# Designing a minibinder for a bacterial Se/S carrier-like domain

The target is a putative Se/S carrier protein-like domain-containing protein from bacteria.

Target sequence: MNDVILFYSTNVALKMEKLVKAGGITAKLIPAPRHLSSDCTFALRFDRRRRAAVERILHNNEIEHAGIHPLDRF

Starting binder sequence: SSKSDDDVDIDNLLSLFDIAREYYREVKRKFERGEDEDLEIDIDEFRRYIRALKQMITDYEAATGGKPSGEDAAKVADIKRFIREAEADLAKLD

Computed backbone of the complex, before any changes:
């Protein structure tokens, strides 16, 4: 089961992808799902079981994001 | 609370370039194998990578005030060439 983090810019999404992978978390940069955002930005997909670790990385690095959403139905 | 580093740097641009190239190779591989069932979706997603690359190049050039170094300028030129070639290939599929 997966969650996605939405980002305001591609550069921030790429920065977060590097940080998450450096922490040993499997993640994939994907175009933001259309039902979650119309801004044509990127999202970072990760295993929901790692959400606490991902949220810690966001906080520790002060990464601005546009929300975290489940992706398990689509 | 220091300002977050939102500046485009060359390493981030190269990272997106690597991702876009791998996606493009996979789309081409599927097409060559006749696995083009979702081709319109694959092309739409690939164009989102291209759009992002173009925007990041624009931001990078704005942030650096022009030409930072010859090495970095050559890397940006390679990405621009990839974009032109990929767009030409996509136009043939229309």
């Amino acid at each position: 089961m997966n969650d996605v983090i939405l980002f305001y810019s591609t550069n921030v999404a790429l920065k977060m992808e590097k940080l998450v992978k450096a922490g040993g978390i499997t993640a994939k940069l994907i175009p933001a799902p259309r039902h979650l955002s119309s801004d044509c930005t990127f999202a970072l997909r990760f295993d929901r079981r790692r959400r606490a670790a991902v949220e810690r990385i966001l906080h520790n690095n002060e990464i601005e994001h546009a929300g975290i959403h489940p992706l398990d139905r689509f | 609370s220091s300002k977050s580093d939102d500046d485009v740097d060359i390493d981030n641009l190269l990272s997106l370039f690597d991702i876009a190239r791998e996606y493009y190779r996979e789309v081409k591989r599927k097409f060559e194998r006749g696995e083009d069932e979702d081709l319109e979706i694959d092309i739409d997603e690939f164009r989102r990578y291209i759009r992002a690359l173009k925007q990041m190049i624009t931001d990078y050039e704005a942030a650096t005030g022009g030409k930072p170094s010859g090495e970095d300028a050559a890397k940006v030129a390679d990405i621009k060439r990839f974009i032109r070639e990929a767009e030409a290939d996509l136009a043939k599929l229309d």

All structures and effects described here are computed predictions, assessed at the binding interface, and none has been measured.

## The two binder helices

The first design makes Leu16→Ala in the binder's helix 1, a predicted loss. Leu16 rests against target Thr10, and with alanine the binder has no reliable placement. A lone methyl group probably leaves too much of this space empty.

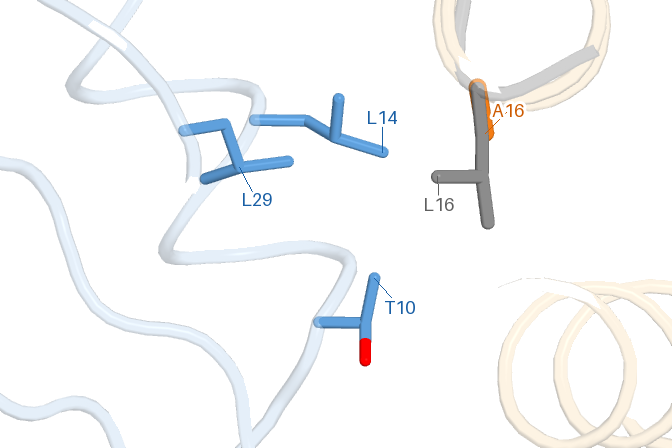
Leu16→Ala, laid onto the earlier pose near Thr10, Leu14 and Leu29, with the old side chain gray, the new one orange and target residues blue. In every panel, a dashed line is a polar contact in that particular model; the description keeps to bonds found in a majority of the models.

Tyr49→Phe, in helix 2, scores above the starting design and is carried forward. Both rings lie against target Pro31 and Phe42. Since these partners stay the same, the likely benefit is the removal of a hydroxyl group from nonpolar surroundings.

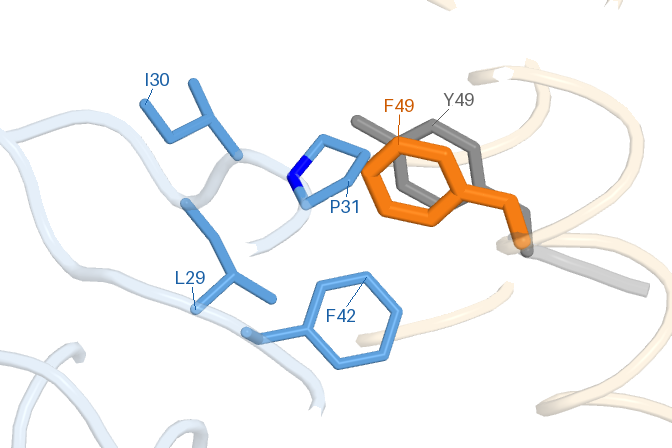
Tyr49→Phe beside target Leu29, Ile30, Pro31 and Phe42.

Asn12→Asp gives a large predicted loss. In helix 1, Asn12 hydrogen-bonds to target Asn11 and Lys18 and touches Leu14. Aspartate adds a charge and cannot donate a side-chain hydrogen bond, which may matter in this arrangement, but the modelled complex is too uncertain to tell.

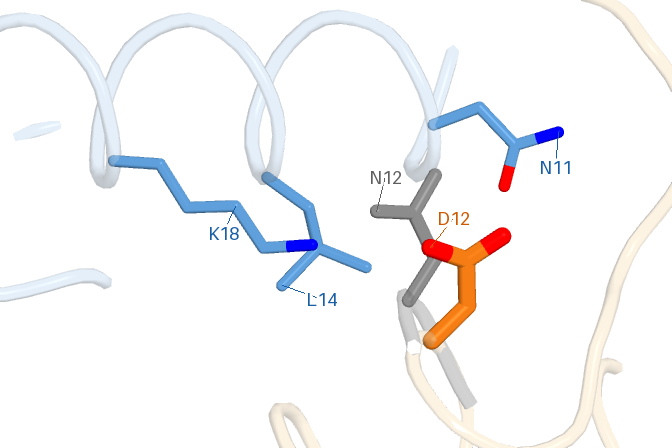
Asn12→Asp with target Asn11, Leu14 and Lys18.

Leu16→Ile/Ile41→Glu/Glu45→Gln scores far below the best design so far. Beforehand, Leu16 grazes target Thr10, Leu14 and Leu29, while in helix 2 Glu45 leans on Pro31 and Ile41 has no lasting partner. The new design finds no dependable position, so the cause cannot be assigned to any one mutation.

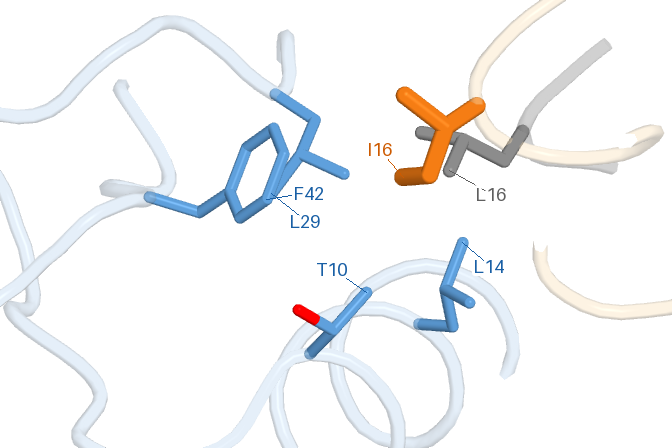
Leu16→Ile among target Thr10, Leu14, Leu29 and Phe42.

## The N-terminal loop and the helical faces

Asp5→Leu/Asn12→Asp/Asp59→Gln brings a predicted gain and becomes the best design so far. In the binder's loop, Asp5 only brushed target Lys15, whereas Leu5 lies against Lys18 and Leu19. Asp12 keeps the Leu14 contact and forms a salt bridge with Lys18. In helix 2, Gln59 hydrogen-bonds to Asn11, where Asp59 had no regular partner.

The binder also settles differently. Its Asp9 pairs with target Lys18 and its Leu16 meets Thr10 and Phe42, while Asp44 leaves Arg34, and Glu45 and Arg48 leave Pro31. Asn12→Asp was unfavorable alone, so its effect evidently depends on the accompanying mutations. The credit belongs to the set.

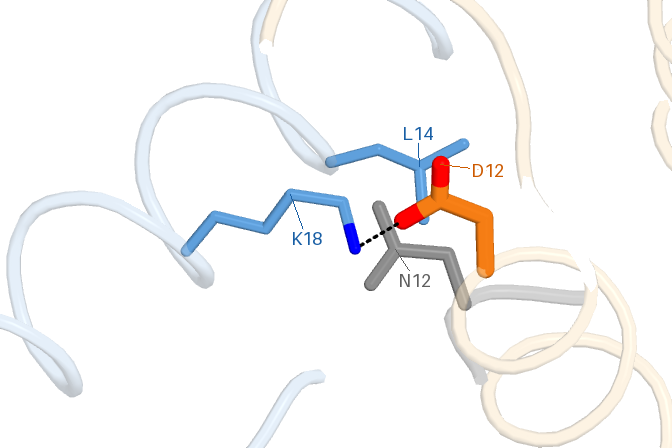
Asn12→Asp near target Leu14 and Lys18, with the old binder laid onto the new pose.

With Leu16→Phe/Ile19→Phe/Asp42→Gln, the predicted loss is large. Leu16 had fitted against target Thr10, Leu14 and Phe42, and its helix 1 neighbor Ile19 against Leu29, Ile30, Pro31 and Phe42. Asp42, in helix 2, had paired with Arg34. No convincing complex emerges. The rings may crowd the nonpolar patch, and glutamine cannot make a salt bridge.

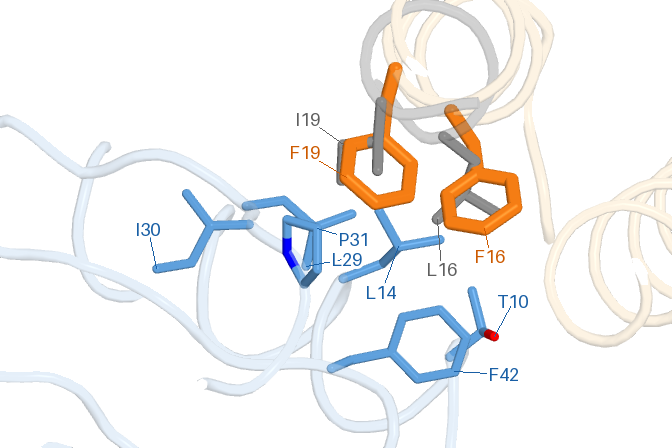
Ile19→Phe and Leu16→Phe against target Thr10, Leu14, Leu29, Ile30, Pro31 and Phe42.

Ile19→Leu/Arg48→Lys/Ala52→Trp falls far below the best design so far. It reshapes the side chain covering target Leu29 to Pro31 and Phe42, replaces an arginine that skims Ser38 and Thr41, and puts a bulky ring where a small alanine meets Phe42. Crowding is plausible, but the binder's placement is too doubtful to confirm it.

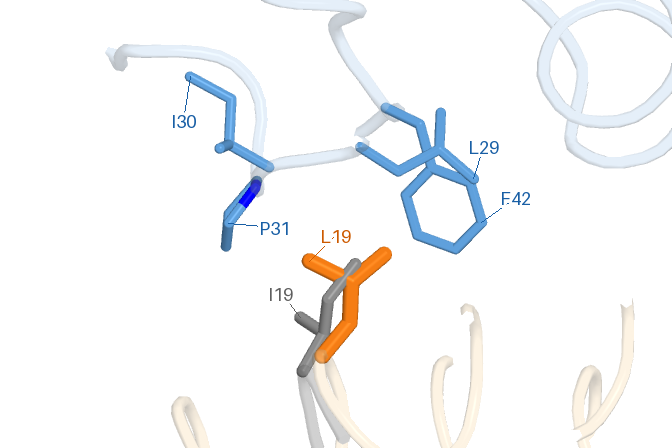
Ile19→Leu beside target Leu29, Ile30, Pro31 and Phe42.

A large predicted loss follows Leu5→Lys/Asp12→Ser/Asp42→Leu. Lys5 gives up the contacts with target Lys18 and Leu19, Ser12 loses the Lys18 salt bridge and only grazes Asn11 and Leu14, and Leu42 lets go of Arg34.

The binder moves, regaining the earlier contacts of Asp44, Glu45 and Arg48. However, its Asp6 and Asp9 part from target Lys15 and Lys18, and Leu16 from Phe42. Removing acids and adding a lysine probably suits this positively charged surface poorly.

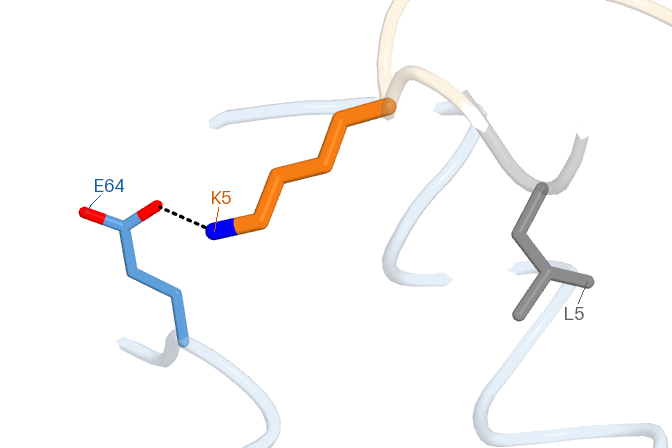
Leu5→Lys with target Glu64, the old binder laid onto the new pose.

## Around target Pro31, Arg34 and Phe42

Ile19→Val/Glu45→Trp/Ala52→Tyr scores far lower than the best design so far. Val19 keeps isoleucine's partners, and Tyr52 reaches target Thr41 as well as Phe42. Trp45 lies against Arg34 and Thr41, replacing a salt bridge to Arg34.

Elsewhere, binder Tyr23 gains Pro31, but Lys30 comes near the like-charged Arg34, and Leu5 and Asp6 lose their hold on the target helix. The added aromatic surface apparently does not repay these costs.

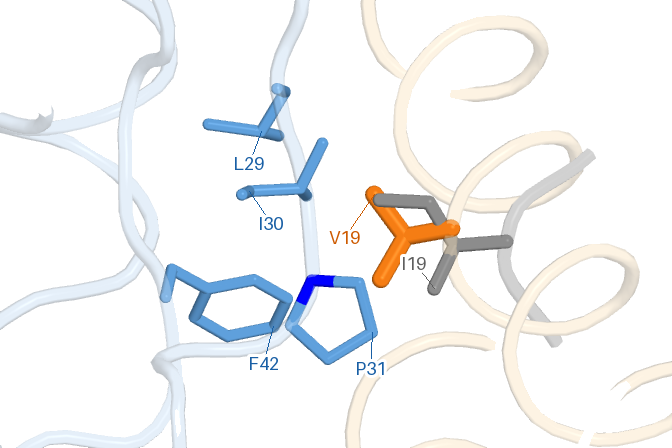
Ile19→Val with target Leu29, Ile30, Pro31 and Phe42.

Asp42→Ser is a predicted loss. The short, neutral serine gives up the salt bridge to target Arg34, and the binder repositions. Its Tyr23 now meets Lys28 and the backbone of Leu29. Leu5 trades Lys18 and Leu19 for a backbone hydrogen bond to Asn11, and Asp6 leaves Lys15. This suggests that one charge pair helps set the whole binder's position.

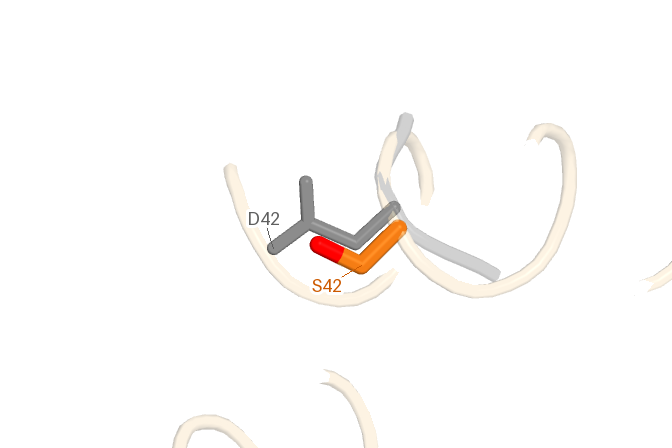
Asp42→Ser, with the old binder laid onto the new pose and no target residue near enough to draw.

Phe49→Met scores above the best design so far and takes its place. Methionine touches the same target residues as the ring: Pro31, Thr41 and Phe42. Binder Tyr23 gains Pro31, while Glu45 loses Arg34 and Ala52 loses Phe42. These exchanges do not clearly explain the gain, though a flexible nonpolar chain may fit here better than either aromatic ring.

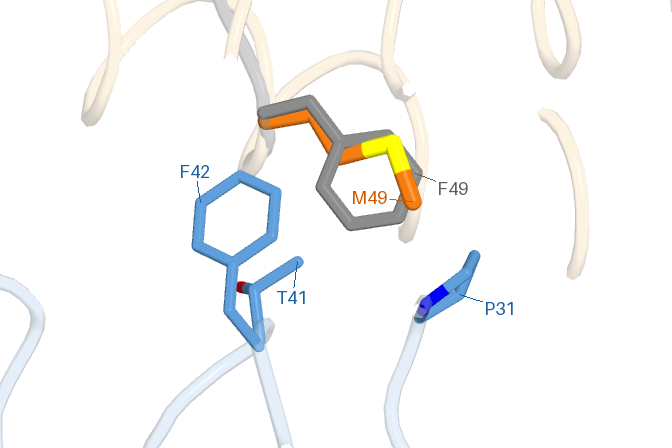
Phe49→Met against target Pro31, Thr41 and Phe42.

## The central patch and its edges

Ser15→His/Ile41→Glu/Met56→Leu produces a large predicted loss. In helix 1, Ser15 hardly reached target Glu17 and Leu29, whereas histidine presses against Glu17 and hydrogen-bonds to it. Glu41 lies along Arg34, as isoleucine did. In helix 2, Met56 spanned Thr10, Asn11 and Leu14, but leucine retains only Leu14. The loop contacts of Leu5 and Asp6 also disappear, and this design alone cannot separate the causes.

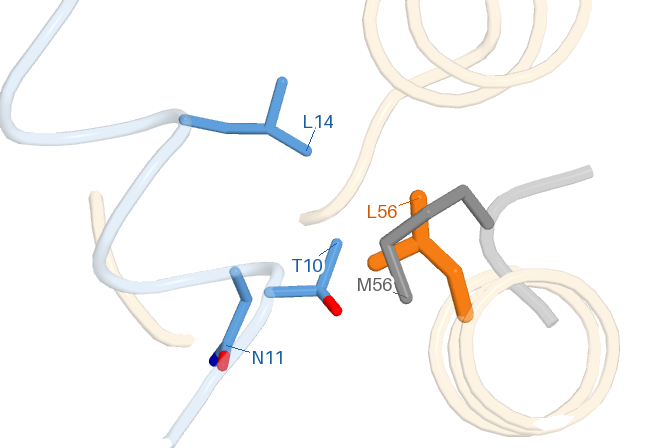
Met56→Leu near target Thr10, Asn11 and Leu14.

Asp6→Ser/Asp42→Glu/Arg48→Leu lands far below the best design so far. Ser6 loses the salt bridge to target Lys15, and Glu42 loses the one to Arg34 despite keeping its charge, which suggests that length matters too. Arg48 had skimmed Ser38, Asp39 and Thr41, and leucine grazes only Thr41. Binder Leu5 also leaves Lys18 and Leu19, and Met49 leaves Thr41.

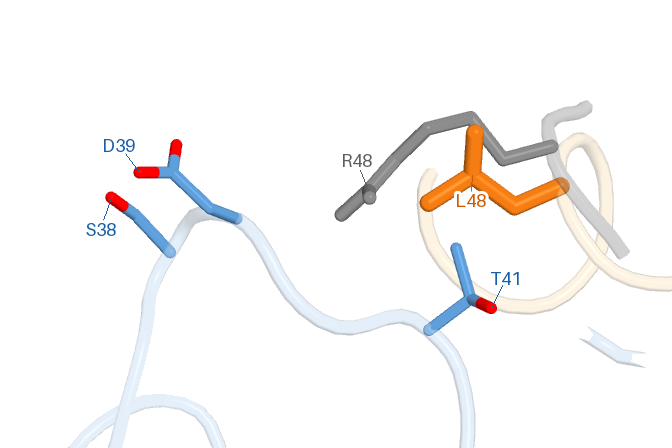
Arg48→Leu beside target Ser38, Asp39 and Thr41.

For Leu16→Asn, the prediction is a large loss. A polar amide of similar size replaces the leucine lying against target Thr10, Leu14 and Phe42, and no trustworthy complex results. Taken with the alanine design, this suggests that the position needs both bulk and nonpolar character.

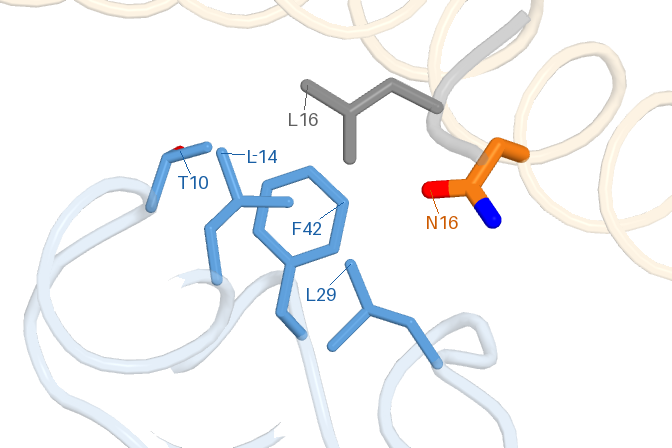
Leu16→Asn among target Thr10, Leu14, Leu29 and Phe42.

Ser15→His on its own scores far below the best design so far. Histidine again hydrogen-bonds to target Glu17, but binder Met49 loses Thr41 and Phe42. The larger side chain may disturb how the helices sit. This mutation could account for the earlier triple design's loss, leaving the effect of Met56→Leu unknown.

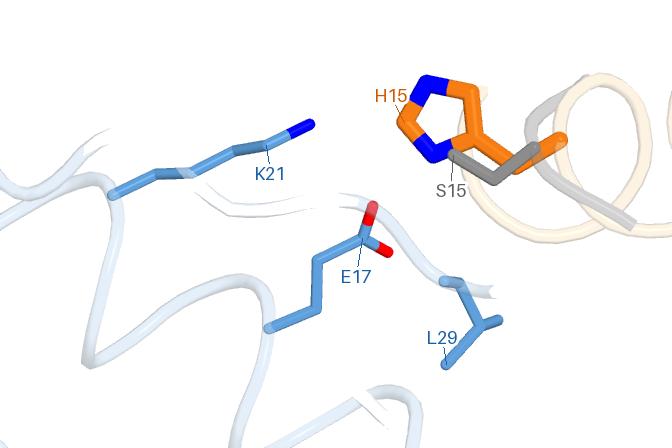
Ser15→His near target Glu17, Lys21 and Leu29.

Ile41→Glu alone scores about level with the best design so far and is not kept. Glutamate forms a salt bridge with target Arg34, against which isoleucine simply rested. The new charge pair may only offset the lost nonpolar contact and the cost of shedding water.

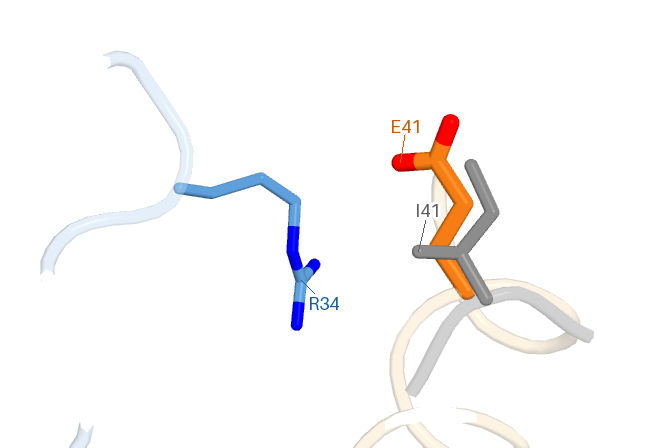
Ile41→Glu beside target Arg34.

## What the target wants

The best design overall carries Asp5→Leu/Asn12→Asp/Tyr49→Met/Asp59→Gln. It scores far above the start, and its interface is predicted with confidence.

Final binder sequence: SSKSLDDVDIDDLLSLFDIAREYYREVKRKFERGEDEDLEIDIDEFRRMIRALKQMITQYEAATGGKPSGEDAAKVADIKRFIREAEADLAKLD

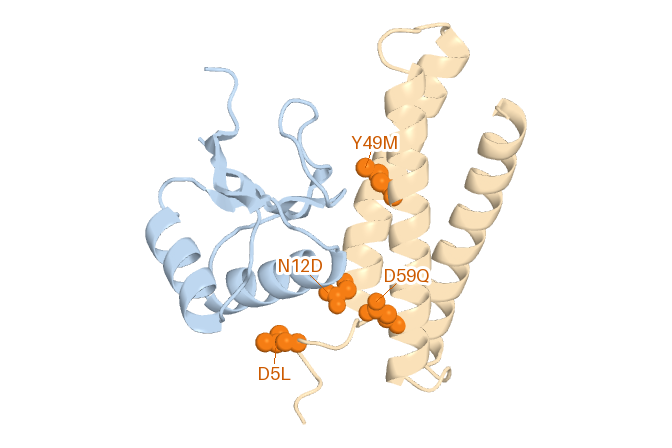
The final complex, with the target pale blue, the binder pale orange and side chains that differ from the start as orange spheres.

The predictions favor medium-sized nonpolar side chains in the center. Binder Leu16 covers target Thr10, Leu14 and Phe42, and Ile19 covers Leu29, Pro31 and Phe42. Met49, preferred over both rings tried, covers Pro31, Thr41 and Phe42. Met56 and Tyr23 extend this surface, although neither is tested alone.

At the edges, the predictions favor acids facing the target's basic residues: Asp6 with Lys15, Asp9 and Asp12 with Lys18, and Asp42 with Arg34. Asp12 is favored only in the company of Leu5, which lies against Lys18 and Leu19, and Gln59, which hydrogen-bonds to Asn11. Binder position 41 accepts isoleucine or glutamate.

The predictions disfavor a small or polar residue at binder position 16, histidine at 15 and serine at 42. Designs with new aromatic rings at 16, 19, 45 or 52 also score poorly, though these appear only in combinations. An added hydrogen bond or salt bridge does not by itself promise a predicted gain, especially if the central packing suffers.